# Changing a minibinder against FliW, one residue at a time

Target, the flagellar assembly factor FliW from Paenibacillus: MLEQLNGKAFNLNGSILAFENYNQYELQHIEGMEFAYFQSLDDENIGFVVGVPFVHFKDYTFELSLDDIDQLALSSEEEALVLCIVTVREPFEASTMNLMAPIIINIQNLNGRQIVLPPKYDYNIKTPLFDKSNK

Starting binder, 70 residues: GFLMSPRSYALELAKNPDVPAVRVLVRRLGMPNHPAGQEFLRAVERGESPETLLRKAVEFADAFERLMAQ

Predicted structure:
């Protein structure tokens, strides 16, 4: 998925927490991995590593609200690409993913929004990507 | 609402085929040697029809969910 989106511009509509002044990002796929970099088109010093949470956490699931579906103009579940921000650590195996604030992308129109899951989803904002239990 | 899950991602990959991504997903969901995982990956590698890819993705996701329900 991320390889096919490499080099495309996405409008996140100022939805990234603490970065509300930055709307457009270019996705830069990290070759050989299901990770990418969202590079701000407004400021070369702003960007985030993202990954697909479903390849790391088999039981990660949540329901999109009707409001989220409407705002993103989603027609079906498979039009929604789910990405989560990765906090990169040294070594990379110590990196974490924010499972409470996924970024939802409509792959048809390349609009997206970061949402915050309701508290009933007891996920972690710093979830280890590489579990020692070999997940 | 829409349910976001490994299933929704598998279906997305059926509509937007990506061999490396499917290979990673099949492996990470614990199904690299499962018939449904192998069939989905082979179908993407062979460039089978959109209808076949979607059917194989559903079969893969169903098999994965049965495995998780144990």
């Amino acid at each position: 998925m991320l390889e096919q989106l490499n080099g495309k511009a996405f409008n996140l509509n100022g939805s990234i927490l603490a970065f509300e002044n930055y709307n457009q990002y270019e996705l830069q796929h990290i070759e050989g991995m299901e990770f990418a970099y969202f590079q701000s088109l407004d400021d070369e010093n702003i960007g985030f590593v993202v990954g697909v949470p479903f390849v790391h956490f088999k039981d990660y699931t949540f329901e999109l609200s009707l409001d989220d579906i409407d705002q993103l103009a989603l027609s079906s579940e498979e039009e929604a690409l789910v990405l989560c921000i990765v906090t990169v650590r040294e070594p990379f195996e110590a990196s974490t993913m924010n499972l409470m604030a996924p970024i939802i992308i409509n792959i048809q129109n390349l609009n997206g929004r970061q949402i915050v899951l309701p508290p009933k989803y007891d996920y972690n904002i710093k979830t280890p990507l590489f579990d020692k239990s070999n997940k | 609402g829409f349910l976001m899950s490994p299933r929704s991602y598998a279906l997305e990959l059926a509509k937007n085929p990506d061999v490396p991504a499917v290979r990673v997903l099949v492996r990470r969901l614990g199904m690299p040697n499962h018939p449904a995982g192998q069939e989905f990956l082979r179908a993407v590698e062979r460039g089978e029809s959109p209808e076949t890819l979607l059917r194989k993705a559903v079969e893969f996701a169903d098999a994965f969910e049965r495995l998780m329900a144990q």

The binder's N-terminal strand pairs with the target's strand at Phe62 to Leu64. Its first helix lies across target Phe54, Met1 and Leu81, beside the acidic run Glu77 to Glu79. Its second helix meets target Val55, and its fourth reaches target Lys58.

All structures and effects on binding here come from computation, not experiment. Each variant is made from and compared with the running best, initially the starting binder.

## 1. L29F

Binder Leu29, in helix 2, grazes target Phe54 and Lys58. What does phenylalanine do here?

Result: Predicted affinity is far lower. The ring rests on target Lys58, but binder Tyr9, Val24 and Arg28 lose contacts with target Met1, Glu34 and His56, respectively. The extra bulk may displace both helices.

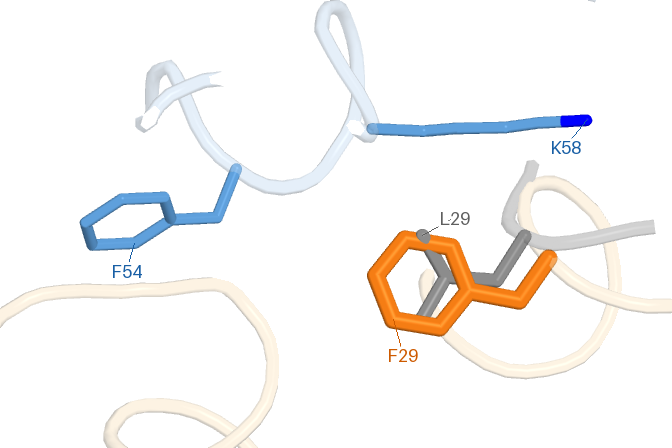
L29F beside target Phe54 and Lys58, with the old side chain gray, the new one orange and target residues blue. Dashes in these pictures mark polar contacts in a single prediction; the description keeps to bonds found in a majority of the models.

## 2. P6F

Binder Pro6, in helix 1, sits against target Phe54. How does an aromatic ring compare?

Result: It is far inferior by the score. The new ring only brushes target Phe54, and binder Tyr9 loses target Met1 and Val55. Compact proline probably fits where phenylalanine cannot.

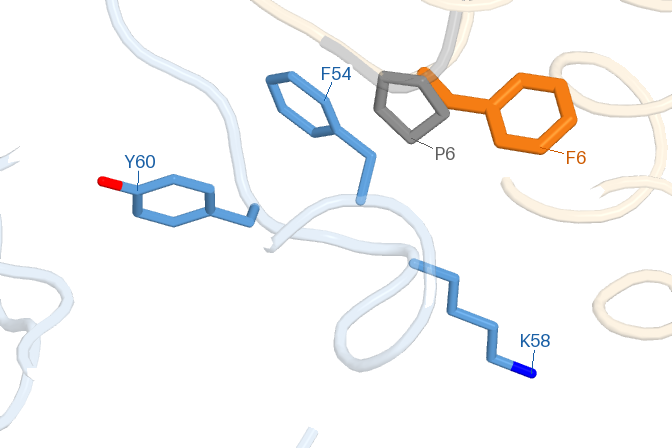
P6F with target Phe54, Lys58 and Tyr60.

## 3. L25F

Binder Leu25, in helix 2, touches target Val55. What follows from enlarging it to phenylalanine?

Result: Predicted affinity is about the same, so leucine stays. The ring adds target Phe54, but binder Tyr9 loses target Met1 and Val55, and binder Val24 also leaves Val55. Gain and loss may cancel.

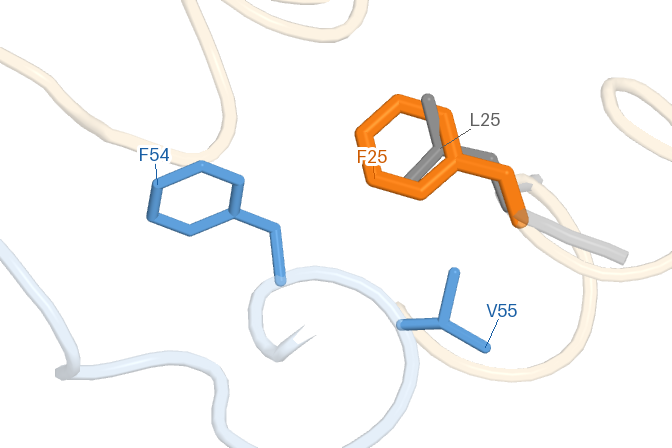
L25F with target Phe54 and Val55.

## 4. L54R

Binder Leu54, in helix 4, has no consistent contact with the target. What happens with arginine?

Result: This variant is far superior by the score and becomes the running best. Arg54 forms a salt bridge with target Glu78, and bringing a long, positive side chain to that acidic patch probably drives the gain.

Other contacts shift too. Binder Ser8 meets target Glu77, binder Lys15 pairs with target Glu79, and binder Ala21 touches target Met1. Binder Phe2 and Glu12 lose packing against target Leu64 and Leu81, respectively, and binder Leu3 loses its backbone hydrogen bond to target Glu77.

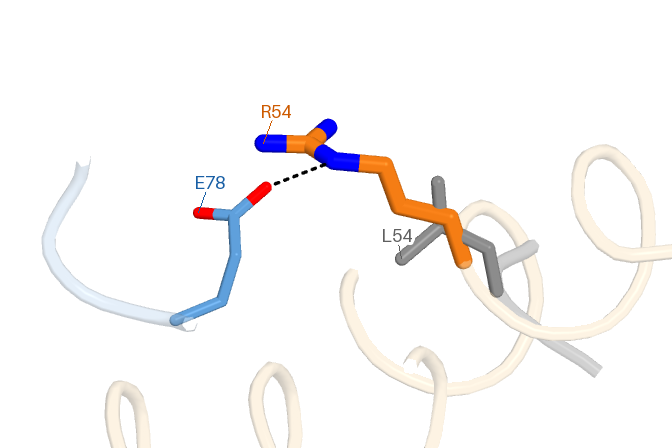
L54R with target Glu78.

## 5. R28A

Binder Arg28, in helix 2, lies against target Val55 and hydrogen-bonds to its backbone. What does trimming it to alanine do?

Result: The change is expected to help, making L54R+R28A the running best. Ala28 still touches target Val55, without the hydrogen bond. The contacts do not explain the gain, though alanine may avoid the cost of confining a flexible, charged side chain.

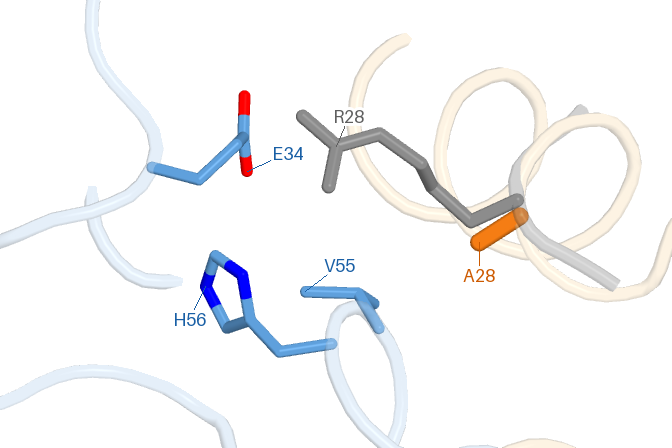
R28A with target Glu34, Val55 and His56.

## 6. L3R

Binder Leu3, on the strand, skims target Thr61, Phe62, Glu63 and Glu77. How does arginine fare?

Result: The two are about level by the score, and leucine stays. Arg3 hydrogen-bonds to target Thr61 and forms a salt bridge with Glu63. These bonds may only repay the cost of taking polar groups out of water.

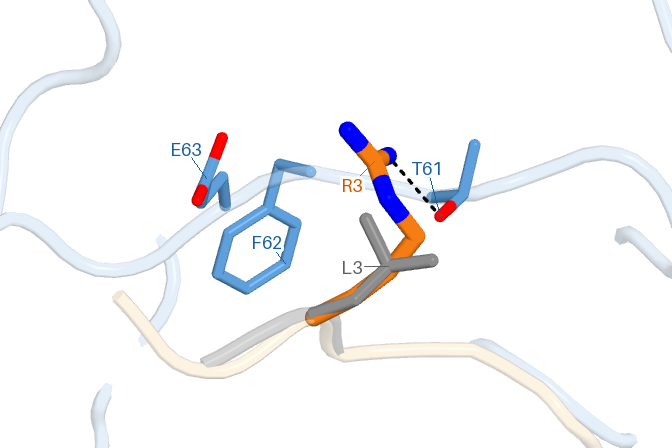
L3R with target Thr61, Phe62 and Glu63.

## 7. E12L

Binder Glu12, in helix 1, contacts target Met1, Glu78 and Ile107. What if leucine replaces it?

Result: Predicted affinity is higher, and the running best becomes L54R+R28A+E12L. Leu12 keeps those partners and adds target Glu79, Ala80 and Leu81, although binder Asp18 loses its packing against target Met1. Leucine probably suits the nonpolar side chains here while removing a negative charge from beside the target's glutamates.

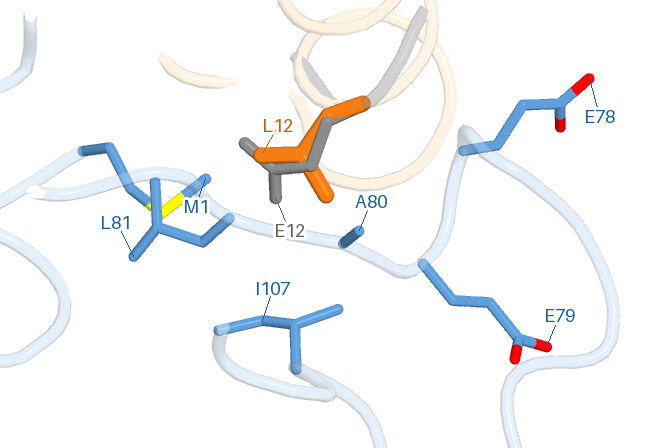
E12L with target Met1, Glu78, Glu79, Ala80, Leu81 and Ile107.

## 8. D18Y

Binder Asp18, in the loop after helix 1, hydrogen-bonds to the backbone of target Met1. What is the effect of tyrosine?

Result: It is expected to hurt greatly. Tyr18 lies against target Met1 and Gln4, but the hydrogen bond disappears, as does the salt bridge from binder Lys15 to target Glu79. The added packing apparently cannot replace these polar links.

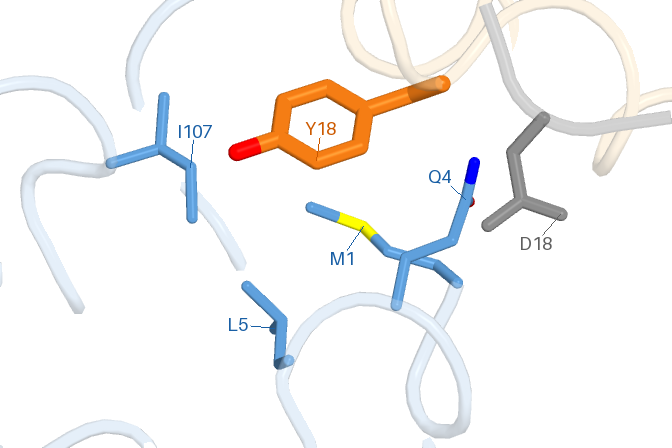
D18Y with target Met1, Gln4, Leu5 and Ile107.

## 9. F2I

Binder Phe2, on the strand, pairs backbones with target Leu64 and touches Leu64, Ile69 and Leu74 through Glu77. How does isoleucine compare?

Result: Predicted affinity hardly moves, so phenylalanine stays. Ile2 keeps the backbone bond but loses target Leu74 and Ser75. Meanwhile binder Leu3 meets target Glu63, and binder Lys15 gains a salt bridge with target Glu78. The ring's extra reach seems dispensable.

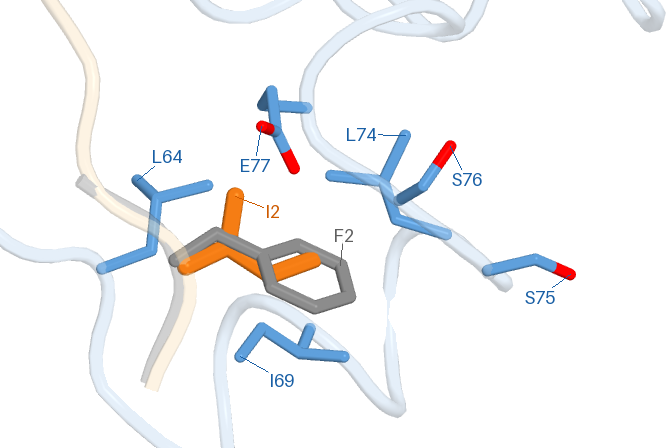
F2I with target Leu64, Ile69 and Leu74 through Glu77.

## 10. P6M

Binder Pro6 now rests on both target Phe54 and Lys58. What does flexible methionine do there?

Result: The variant is inferior by the score. Met6 only grazes target Phe54, Lys58 and Tyr60, while binder Tyr9 loses target Met1 and binder Leu12 loses target Ala80. As with P6F, proline's small, rigid shape seems to seat helix 1 better.

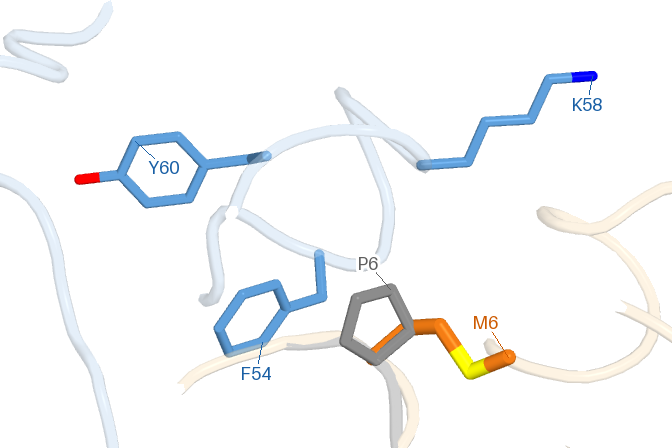
P6M with target Phe54, Lys58 and Tyr60.

## 11. S8E

Binder Ser8, in helix 1, touches target Glu77. What happens with glutamate?

Result: Predicted affinity is far lower. The model cannot place this variant reliably, so its contacts are unknown. Repulsion from the target's acidic run is a plausible cause.

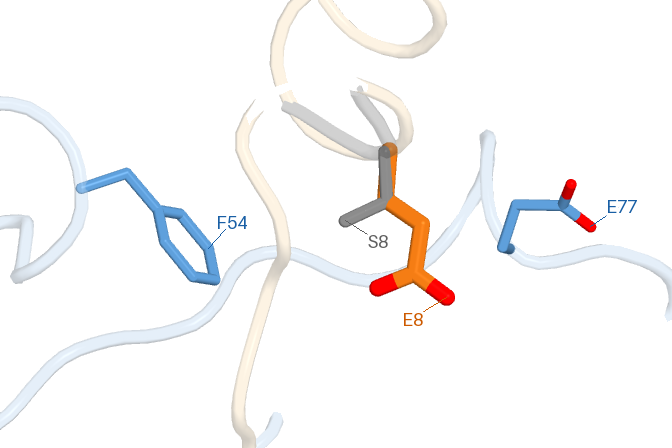
S8E laid onto the earlier design's pose, with target Phe54 and Glu77.

## 12. S5N

Binder Ser5, between the strand and helix 1, lightly contacts target Phe54, Tyr60 and Thr61. How does asparagine fare?

Result: It is expected neither to help nor to hurt, and serine stays. Asn5 settles against target Thr61, and binder Leu3 and Asp18 gain packing against target Glu63 and Met1, respectively. Possibly offsetting this, binder Met4 loses its backbone hydrogen bond to target Thr61, and binder Tyr9 loses target Met1.

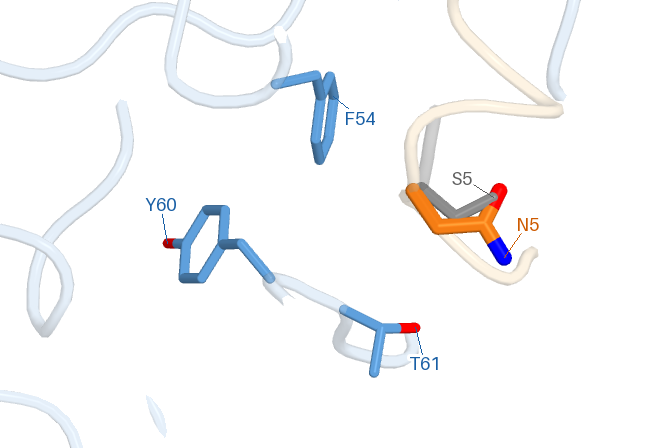
S5N with target Phe54, Tyr60 and Thr61.

## 13. F2V

Binder Phe2 spans target Leu64, Ile69 and Leu74 through Glu77. What if it shrinks to valine?

Result: The variant roughly ties by the score and is not carried forward. Val2 packs against only target Ile69 and Glu77, but retains the backbone bond to Leu64. Together with F2I, this suggests that strand pairing matters more here than side-chain size.

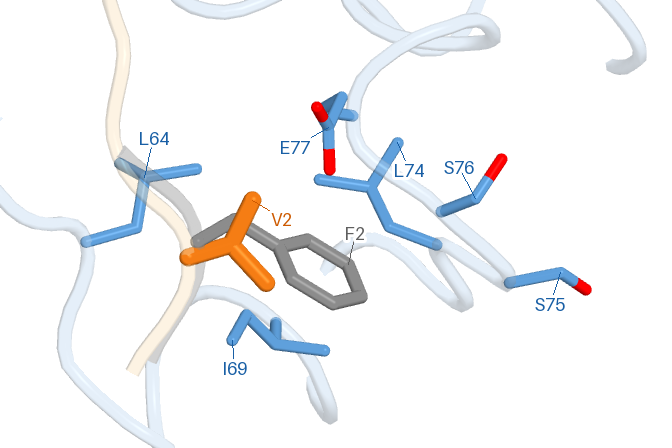
F2V with target Leu64, Ile69 and Leu74 through Glu77.

## 14. S8N

Binder Ser8 lies against target Glu77. What does asparagine do in its place?

Result: Predicted affinity is essentially unchanged, so serine stays. Asn8 keeps the contact and hydrogen-bonds to the backbones of target Glu77 and Ala80. Since a larger neutral residue fits, charge is the likelier problem in S8E, though glutamate's length could also matter.

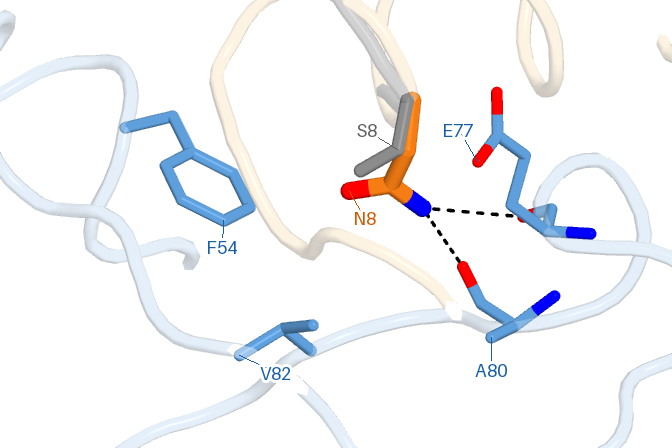
S8N with target Phe54, Glu77, Ala80 and Val82.

## 15. K15R

Binder Lys15, in helix 1, touches target Glu78 and forms a salt bridge with Glu79. How does arginine compare?

Result: The score barely separates them, and lysine stays. Arg15 keeps the bridge and shifts its packing to target Glu79. Either positive side chain appears to serve.

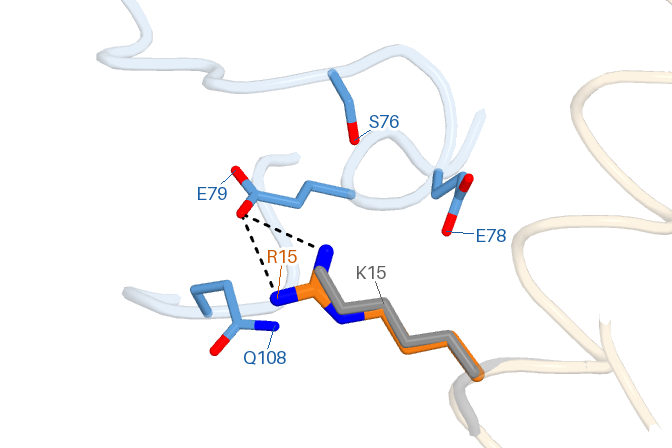
K15R with target Ser76, Glu78, Glu79 and Gln108.

## 16. V24L

Binder Val24, in helix 2, contacts target Glu34 and Val55. What follows from lengthening it to leucine?

Result: Little effect is expected, and valine is kept. Leu24 touches the same residues, so its extra carbon seems to add nothing useful.

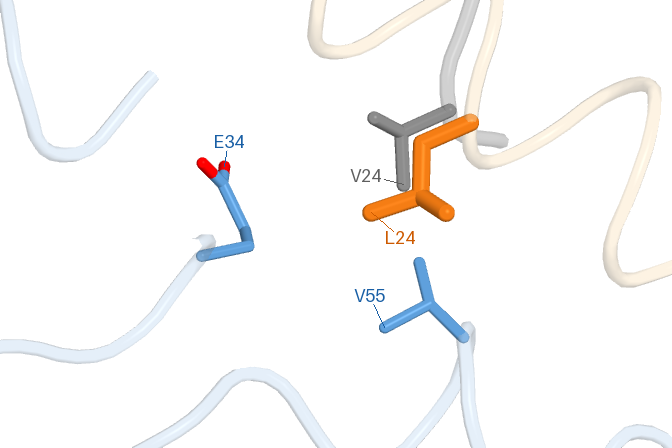
V24L with target Glu34 and Val55.

## 17. Y9I

Binder Tyr9, in helix 1, lies across target Met1, Val52 and Phe54. What happens with isoleucine?

Result: This change is expected to hurt. Ile9 retains only target Phe54, and binder Leu12 loses target Ala80. A short, branched side chain probably cannot span the surface that the ring covers.

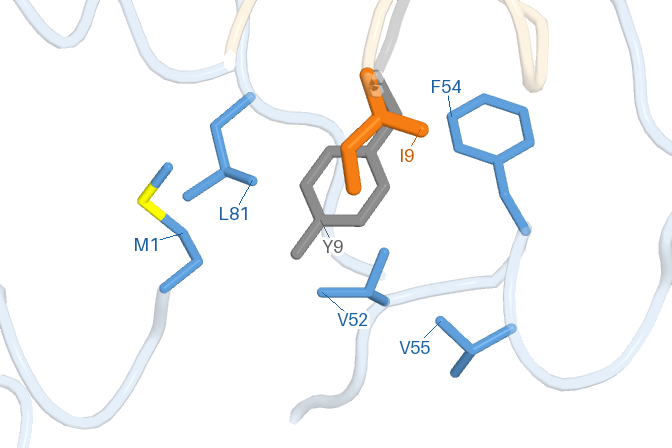
Y9I with target Met1, Val52, Phe54, Val55 and Leu81.

## 18. M68D

Binder Met68, in helix 4, leans on target Lys58. How does aspartate fare?

Result: Predicted affinity is about the same, so methionine stays. Asp68 forms a salt bridge with target Lys58 but also sits near target Asp59. Attraction and repulsion may balance.

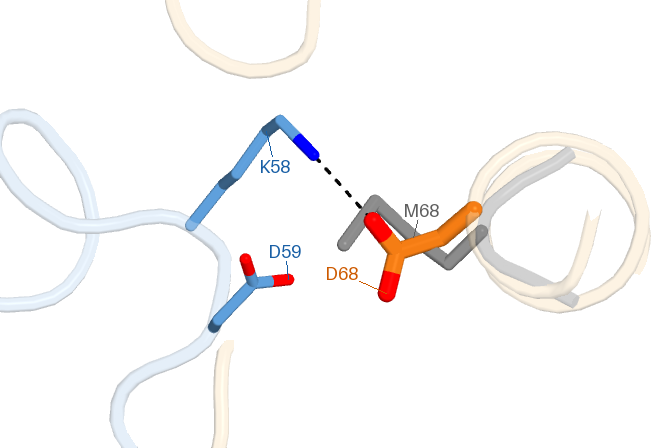
M68D with target Lys58 and Asp59.

## What this target wants

The best design overall is L54R+R28A+E12L, with a confidently modelled interface and far higher predicted affinity than the starting binder.

Its sequence: GFLMSPRSYALLLAKNPDVPAVRVLVRALGMPNHPAGQEFLRAVERGESPETLRRKAVEFADAFERLMAQ

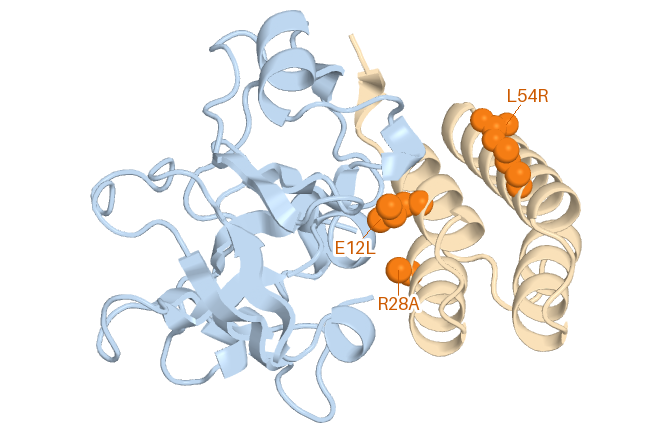
The whole final complex, with the target pale blue, the binder pale orange and the side chains changed by L54R+R28A+E12L as orange spheres.

The predictions favor positive charge facing the target's acidic run: binder Arg54 for target Glu78, and lysine or arginine at binder position 15 for target Glu79. They favor nonpolar packing next to it, with binder Leu12 on target Met1, Ala80, Leu81 and Ile107, and the ring of binder Tyr9 across target Met1, Val52 and Phe54.

Compact residues are preferred at binder Pro6, against target Phe54, and binder Ala28, against target Val55. Binder Asp18 supplies a hydrogen bond to the backbone of target Met1. Binder positions 2 and 4 pair with the target's strand, and position 2 accepts phenylalanine, isoleucine or valine. Binder position 8 suits neutral, polar serine or asparagine.

The predictions disfavor glutamate at binder positions 8 and 12, bulkier replacements at 6, 18 and 29, and isoleucine in place of the ring at 9. They show no clear reward for added salt bridges at binder positions 3 and 68, so a new contact is best judged together with its surroundings and whatever it displaces.